The binder, an antibody Fv, covers a largely helical surface of Immunity protein 50 from Pontibacter, where hydrophobic side chains lie among charged ones and loops form the edges. All structures and outcomes described here come from a computational model and remain unconfirmed by experiment.

Target sequence: MKIKIGNNSEYLIFTNFSPENGEKGEFANDFYNVSLQLNVNGITSNIGASIRVGELSQLYTDLLKLYDTLKYSFVFSSIEDNVNLHFTPTVTGQIEIKGYLRNSDYTGSIDFTIEADQTFMPSTIKEVKKFLESIVGEN

Starting design: VH: QVELVQSGAEVKKPGESLKISCKGSGYNFTKYAVGWVRQAPGKGLEWMGIINPSNGDTRYSPSFQGQVTISADKSISTAYLQWSSLKASDTAMYYCATRYYYLFTLRYWGQGTLVTVSS VL: DIALTQPASVSGSPGQSITISCTGTSSGRALMEDVSWYQQHPGKAPKLMIYDVDQRASGVSNRFSGSKSGNTASLTISGLQAEDEADYYCSSYDVNKERYVFGGGTKLTVL

Computed backbone of the complex, before any changes:
Amino acid sequence: MKIKIGNNSEYLIFTNFSPENGEKGEFANDFYNVSLQLNVNGITSNIGASIRVGELSQLYTDLLKLYDTLKYSFVFSSIEDNVNLHFTPTVTGQIEIKGYLRNSDYTGSIDFTIEADQTFMPSTIKEVKKFLESIVGEN
Amino acid sequence: QVELVQSGAEVKKPGESLKISCKGSGYNFTKYAVGWVRQAPGKGLEWMGIINPSNGDTRYSPSFQGQVTISADKSISTAYLQWSSLKASDTAMYYCATRYYYLFTLRYWGQGTLVTVSS
Amino acid sequence: DIALTQPASVSGSPGQSITISCTGTSSGRALMEDVSWYQQHPGKAPKLMIYDVDQRASGVSNRFSGSKSGNTASLTISGLQAEDEADYYCSSYDVNKERYVFGGGTKLTVL
């Protein structure tokens, strides 16, 4: 299971999803541990992050809105601030993703910009949906 | 397994109130939103609104905003559709349908409740 | 306003394949990313047949398949049988207006 944002030269990949221990309350508040793999033209980073189901659900909706018209901007961020991504359509019709990754003890961070044309988006949207569908398949 | 059972058919007069129910079983009721869909006689499907039973968040189609009330009681796994004053034009079949909270597909449907409003 | 356009009716003979179209009238590209198809027999509730454009719901025959090309989704029924005679609706969720959109329905007649 993976979620890839960007193209082959500049990307961020979410992988190795694992649920955190017992949850209370709303399903949207559940946490998943995830690995974040960044590559921006050979500059790489790999960190762990904690992401809520509700944050990925919002990402799904926001990606659809952006893809729909290419006239929408949004921010994806994790509540523990391990990842922050600002998605903006450019005047040339590409998608700019400006953001940062921060390790779990907050001793290091990396700022980056990914720029890719919108053709990556259907695949990313499908991958986010597939993850969300996988977690509702519980009996 | 997943089942939505709606309350029985209703025959009403204009001006009367009505509350119909949709009881879910075989799943975790709070993981799903419950939508209501109207089908007038011989017509297509028309979305009315939706409720998230876990927190009570409700959204209405603009055509039905202020016309009906959607509610839920999660302790008995039941959603409701309510009119304060029925009109003859409310004569229709009413379905409840569920979706996962964060996805859009209306997966499971109740059997329908026929509401007839006539003098 | 956003609409999903379906033919009013289609017909076929037993054993044939038929296709029902569902065309979005919106200029937006996301409307057709998540299309569902419902079968409704007279006097019965709608039943989910296809979701996510091409995924069959649990217990649905592999004679039913979904696809899309551009702004048109299609439901294909192969090996047509008498019990396939029903109304068929496509549906999508308009993320910008936060509402469901249903097609007008297509009556399938099996001759």

Residues are numbered sequentially along each chain, not by an antibody convention. Each variant is built on the best design so far and compared with it.

Heavy-chain Y102F/light-chain D34L scores above the starting design. Without its hydroxyl, the ring at 102 in CDR-H3 still rests against target F27, S57, L132 and V136. In CDR-L1, position 34 trades a salt bridge to target K129 for contact with target L64, which heavy-chain F104 now also reaches. Better burial of this hydrophobic patch may explain the gain, although neither mutation is tested alone. Both are carried forward.

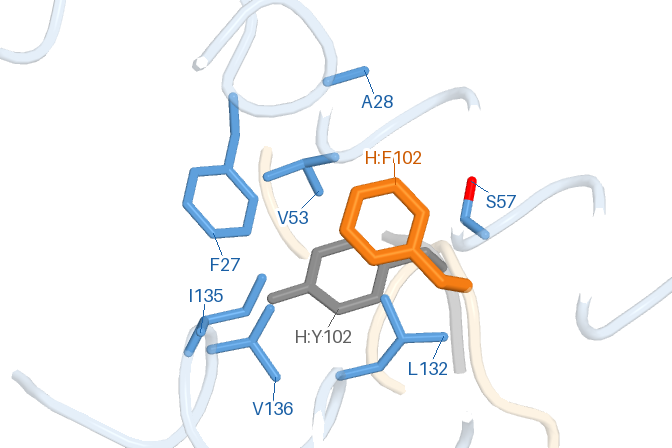
Heavy-chain Y102F near target F27, S57, L132 and V136, with the old side chain gray, the new one orange and target residues blue. The close-ups each come from a single predicted structure, whose polar contacts are dashed; the text goes by what most predictions agree on, which may be fewer bonds.

Heavy-chain F104Y/light-chain V35I is predicted to be harmless but brings no gain, and is not kept. The CDR-H3 tyrosine retains the contacts with target Y60 and L64 and adds a hydrogen bond to T61, which may only repay the cost of taking its hydroxyl out of water. Light-chain 35 has no consistent target contact in either form.

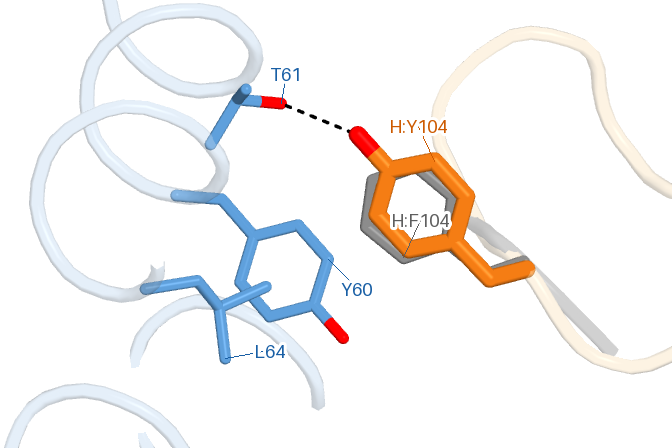
Heavy-chain F104Y beside target Y60, T61 and L64.

For heavy-chain F104I/light-chain Y51N, the predicted effect is neutral, and the design stays unchanged. Isoleucine keeps target Y60 but loses L64. In the light-chain framework, a tyrosine that grazes target K129 and E133 gives way to an asparagine that hydrogen-bonds to K129. Either the ring at 104 is dispensable or the two mutations offset each other.

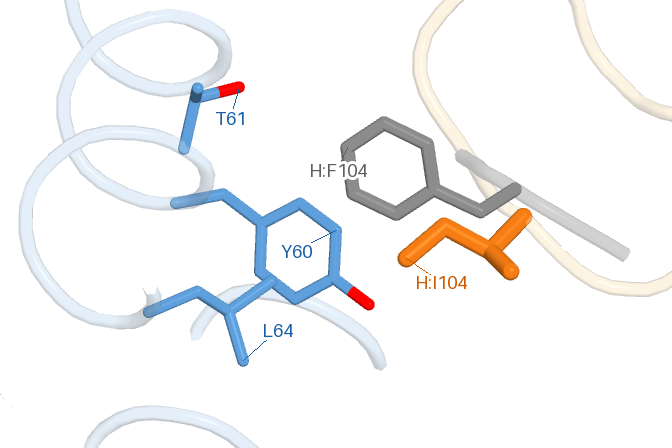
Heavy-chain F104I with target Y60, T61 and L64.

Light-chain A30F/V95D comes out far behind in the prediction and is discarded. The model cannot place this variant reliably, so only the old contacts offer clues. A30 in CDR-L1 fits against target L64 and D68, where a phenyl ring may lack room. V95 in CDR-L3 touches target L64 and K65, and aspartate would bring a charge to that partly hydrophobic site.

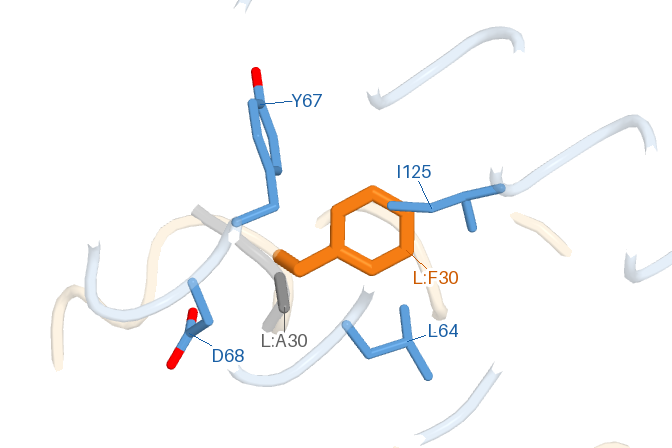
Light-chain A30F near target L64, Y67, D68 and I125.

Heavy-chain Y101I/F102Y is expected to enhance affinity and becomes the best design so far. Neither residue at 101 holds a stable target contact, while the restored tyrosine at 102 keeps target S57 and L132 and exchanges F27 and V136 for V53. The binder shifts, giving up some packing elsewhere as light-chain R29 gains a hydrogen bond to target Q118. These contacts do not clearly explain the gain, which might arise from the shape of CDR-H3.

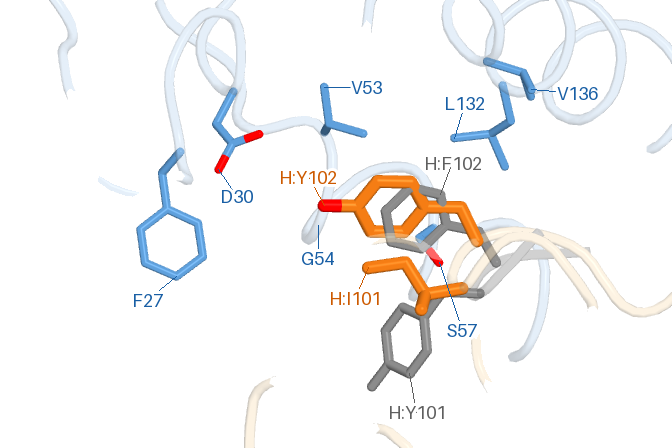
Heavy-chain Y101I/F102Y with target F27, V53, S57, L132 and V136.

Heavy-chain Y102K/light-chain E98R is predicted to be very harmful and is dropped. No reliable binding arrangement emerges. Lysine replaces a ring seated on target V53, S57 and L132 with a flexible, charged chain, and arginine in CDR-L3 puts positive charge where glutamate brushes target K65. Either could be responsible.

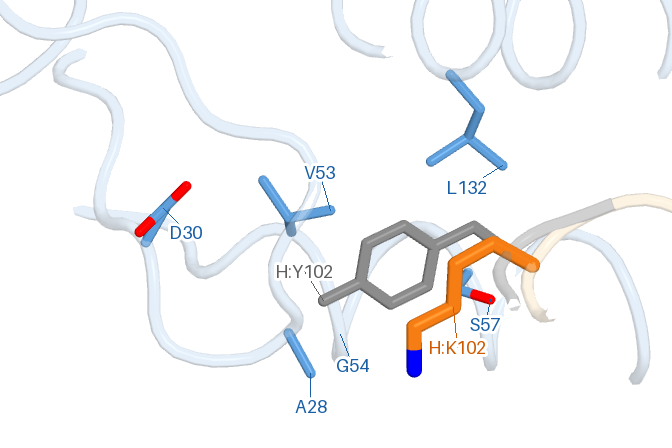
Heavy-chain Y102K near target V53, S57 and L132.

Light-chain L34I/V95W scores far below the best design so far and is set aside. Isoleucine, which branches closer to the backbone than leucine, loses target L64. Tryptophan keeps the valine's contact with L64 but not with K65, and light-chain E33 leaves target Y67. This region appears to require a particular shape as well as hydrophobicity.

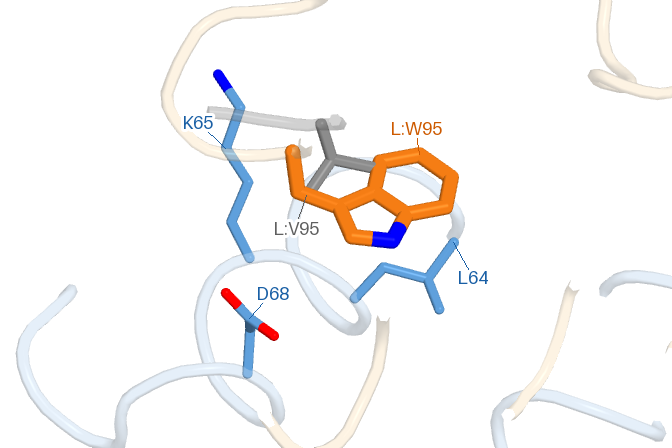
Light-chain V95W beside target L64, K65 and D68.

With heavy-chain Y100P/light-chain R29I, the predicted effect is strongly negative, and neither mutation is kept. The CDR-L1 arginine lies along target Y67 and hydrogen-bonds to its backbone, to D68 and to Q118, whereas isoleucine retains only a bond from its own backbone to D68. Proline still touches target V136 and adds E138, but may distort CDR-H3.

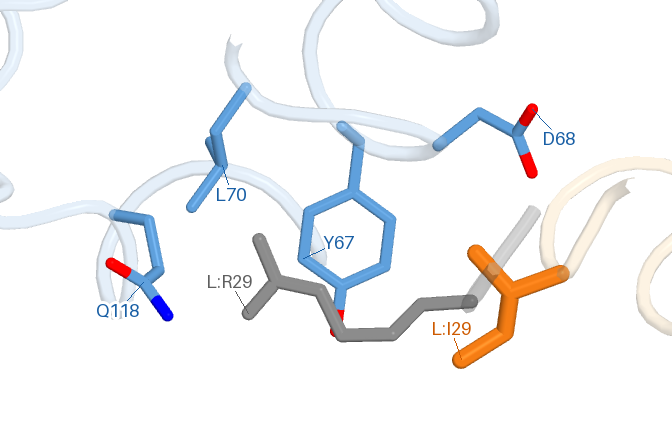
Light-chain R29I with target Y67, D68, L70 and Q118.

Heavy-chain S54M/Y100M is expected to reduce affinity sharply and is rejected. Methionine at 54 gives CDR-H2 a contact with target F27 that serine lacks, and methionine at 100 reaches target E133 and E138 as well as V136. The binder also moves. The added contacts do not account for the loss, though the rigid ring at 100 may matter.

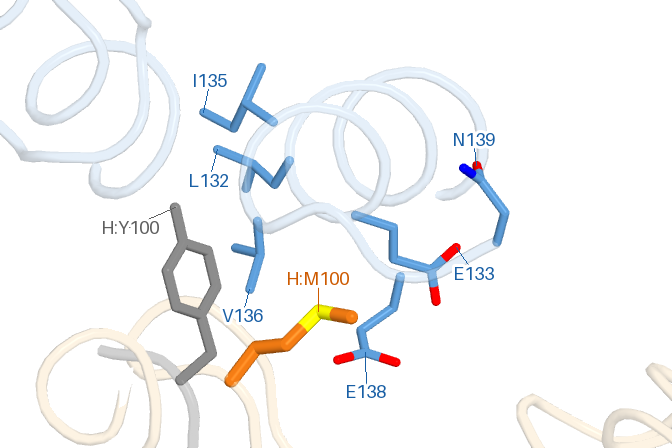
Heavy-chain Y100M near target E133, V136 and E138.

Light-chain R29T/E33I comes out behind in the prediction and is not adopted. Threonine stays on target D68 but gives up the arginine's links to Y67 and Q118. Isoleucine at 33, also in CDR-L1, keeps target Y67 and adds L64, apparently without making up for that loss.

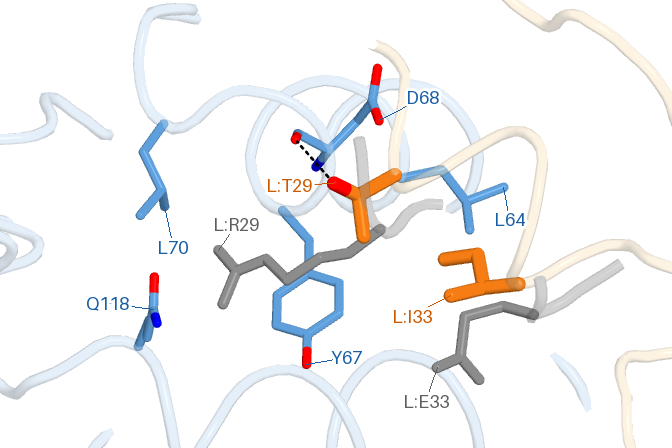
Light-chain R29T/E33I with target L64, Y67, D68 and Q118.

The predicted effect of heavy-chain Y100P/light-chain D52R is strongly negative, so the pair is discarded. The model finds no dependable placement for it. D52 in CDR-L2 forms a salt bridge with target K129, and reversing the charge probably creates repulsion there, even though acidic E133 is nearby on the target. Proline again removes the ring that rests on target V136, so the blame cannot be apportioned.

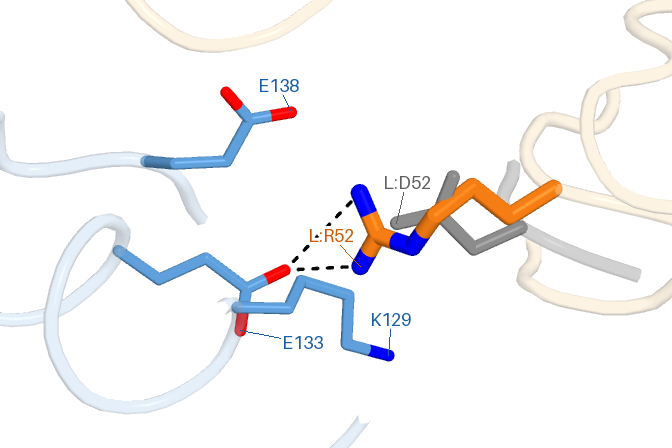
Light-chain D52R near target K129, E133 and E138.

Heavy-chain Y102F/light-chain N96T scores about level with the best design so far, which stands. Phenylalanine keeps the tyrosine's contacts and adds target F27, A28 and V136, while threonine in CDR-L3 loses the asparagine's hydrogen bond to target D68. The effects may cancel, or both may be small.

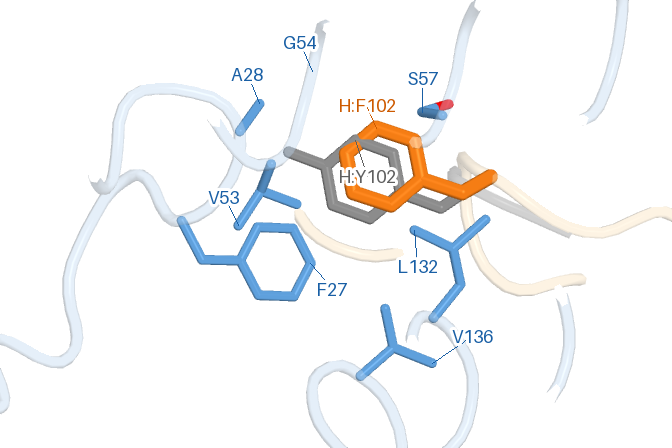
Heavy-chain Y102F among target F27, A28, V53, S57, L132 and V136.

Light-chain E33I/Y93F is predicted to be harmless, with no advantage to carry forward. Isoleucine again touches target L64 as well as Y67, and neither ring at 93 in CDR-L3 engages the target consistently. Since E33I is tolerated here, R29T is the likelier cause of the decline with R29T/E33I.

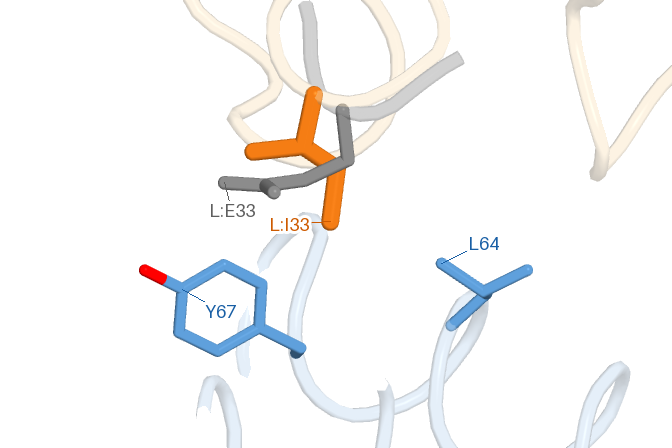
Light-chain E33I beside target L64 and Y67.

Heavy-chain L103V/light-chain R29K is expected to reduce affinity and is not retained. Lysine reproduces the arginine's contacts with target Y67, D68 and Q118. The shorter valine in CDR-H3 keeps target E133 but exchanges L132 for K129 as the binder shifts. Losing that hydrophobic contact is a plausible cause, although a cost from lysine cannot be excluded.

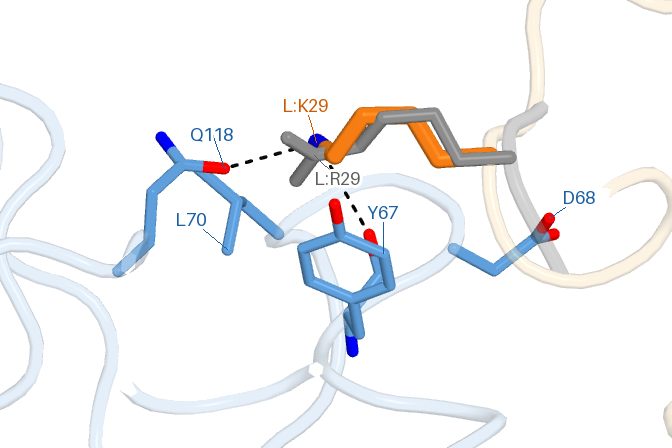
Light-chain R29K with target Y67, D68, L70 and Q118.

Heavy-chain Y32E/light-chain E33A falls far behind in the prediction and is dropped. Alanine loses the contact with target Y67 that both glutamate and isoleucine provide. Position 32 in CDR-H1 goes from grazing target V136 to grazing F27 and A28 as the binder repositions. Both the lost packing and the new heavy-chain charge may contribute.

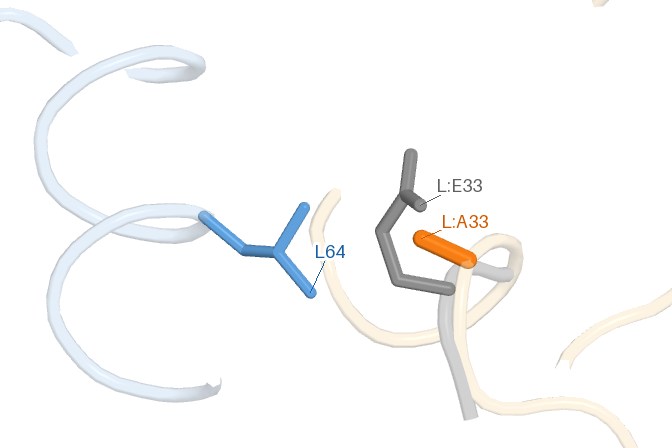
Light-chain E33A near target L64, with the previous binder superimposed on the new pose.

The best design overall scores far above the start. It carries heavy-chain Y101I and light-chain D34L, with heavy-chain 102 returned to tyrosine.

Final design: VH: QVELVQSGAEVKKPGESLKISCKGSGYNFTKYAVGWVRQAPGKGLEWMGIINPSNGDTRYSPSFQGQVTISADKSISTAYLQWSSLKASDTAMYYCATRYIYLFTLRYWGQGTLVTVSS VL: DIALTQPASVSGSPGQSITISCTGTSSGRALMELVSWYQQHPGKAPKLMIYDVDQRASGVSNRFSGSKSGNTASLTISGLQAEDEADYYCSSYDVNKERYVFGGGTKLTVL

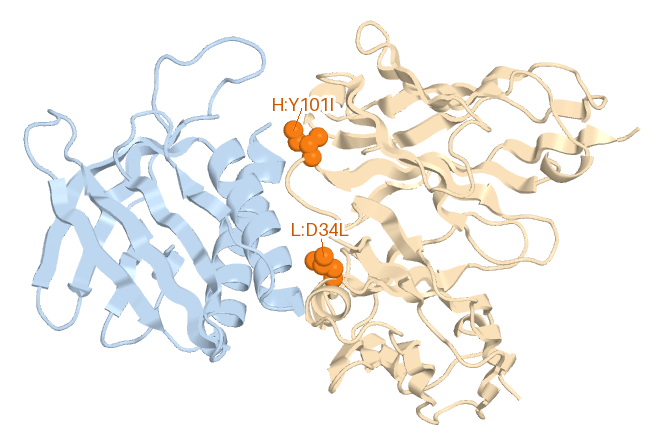
The final complex, with the target pale blue, the binder pale orange and side chains that differ from the start as orange spheres.

Against this target, the predictions favor a hydrophobic CDR-H3: tyrosine at heavy-chain 100 on target V136, tyrosine or phenylalanine at 102 on target S57 and L132, and leucine at 103 reaching L132. Heavy-chain 104, on target Y60, appears to accept phenylalanine, tyrosine or isoleucine, and any benefit of isoleucine at 101 is probably indirect.

On the light chain, they favor a close fit around target L64, Y67 and D68. This means arginine at 29, a small residue at 30, enough side chain at 33 to reach Y67, leucine at 34 and valine at 95, with aspartate at 52 paired to target K129. Because the mutations come in pairs, these preferences are inferences. The predictions argue against adding bulk or charge at light-chain 30 and 95, shortening light-chain 29, reversing the charge facing a target lysine, and replacing the rings at heavy-chain 100 and 102 with nonaromatic side chains.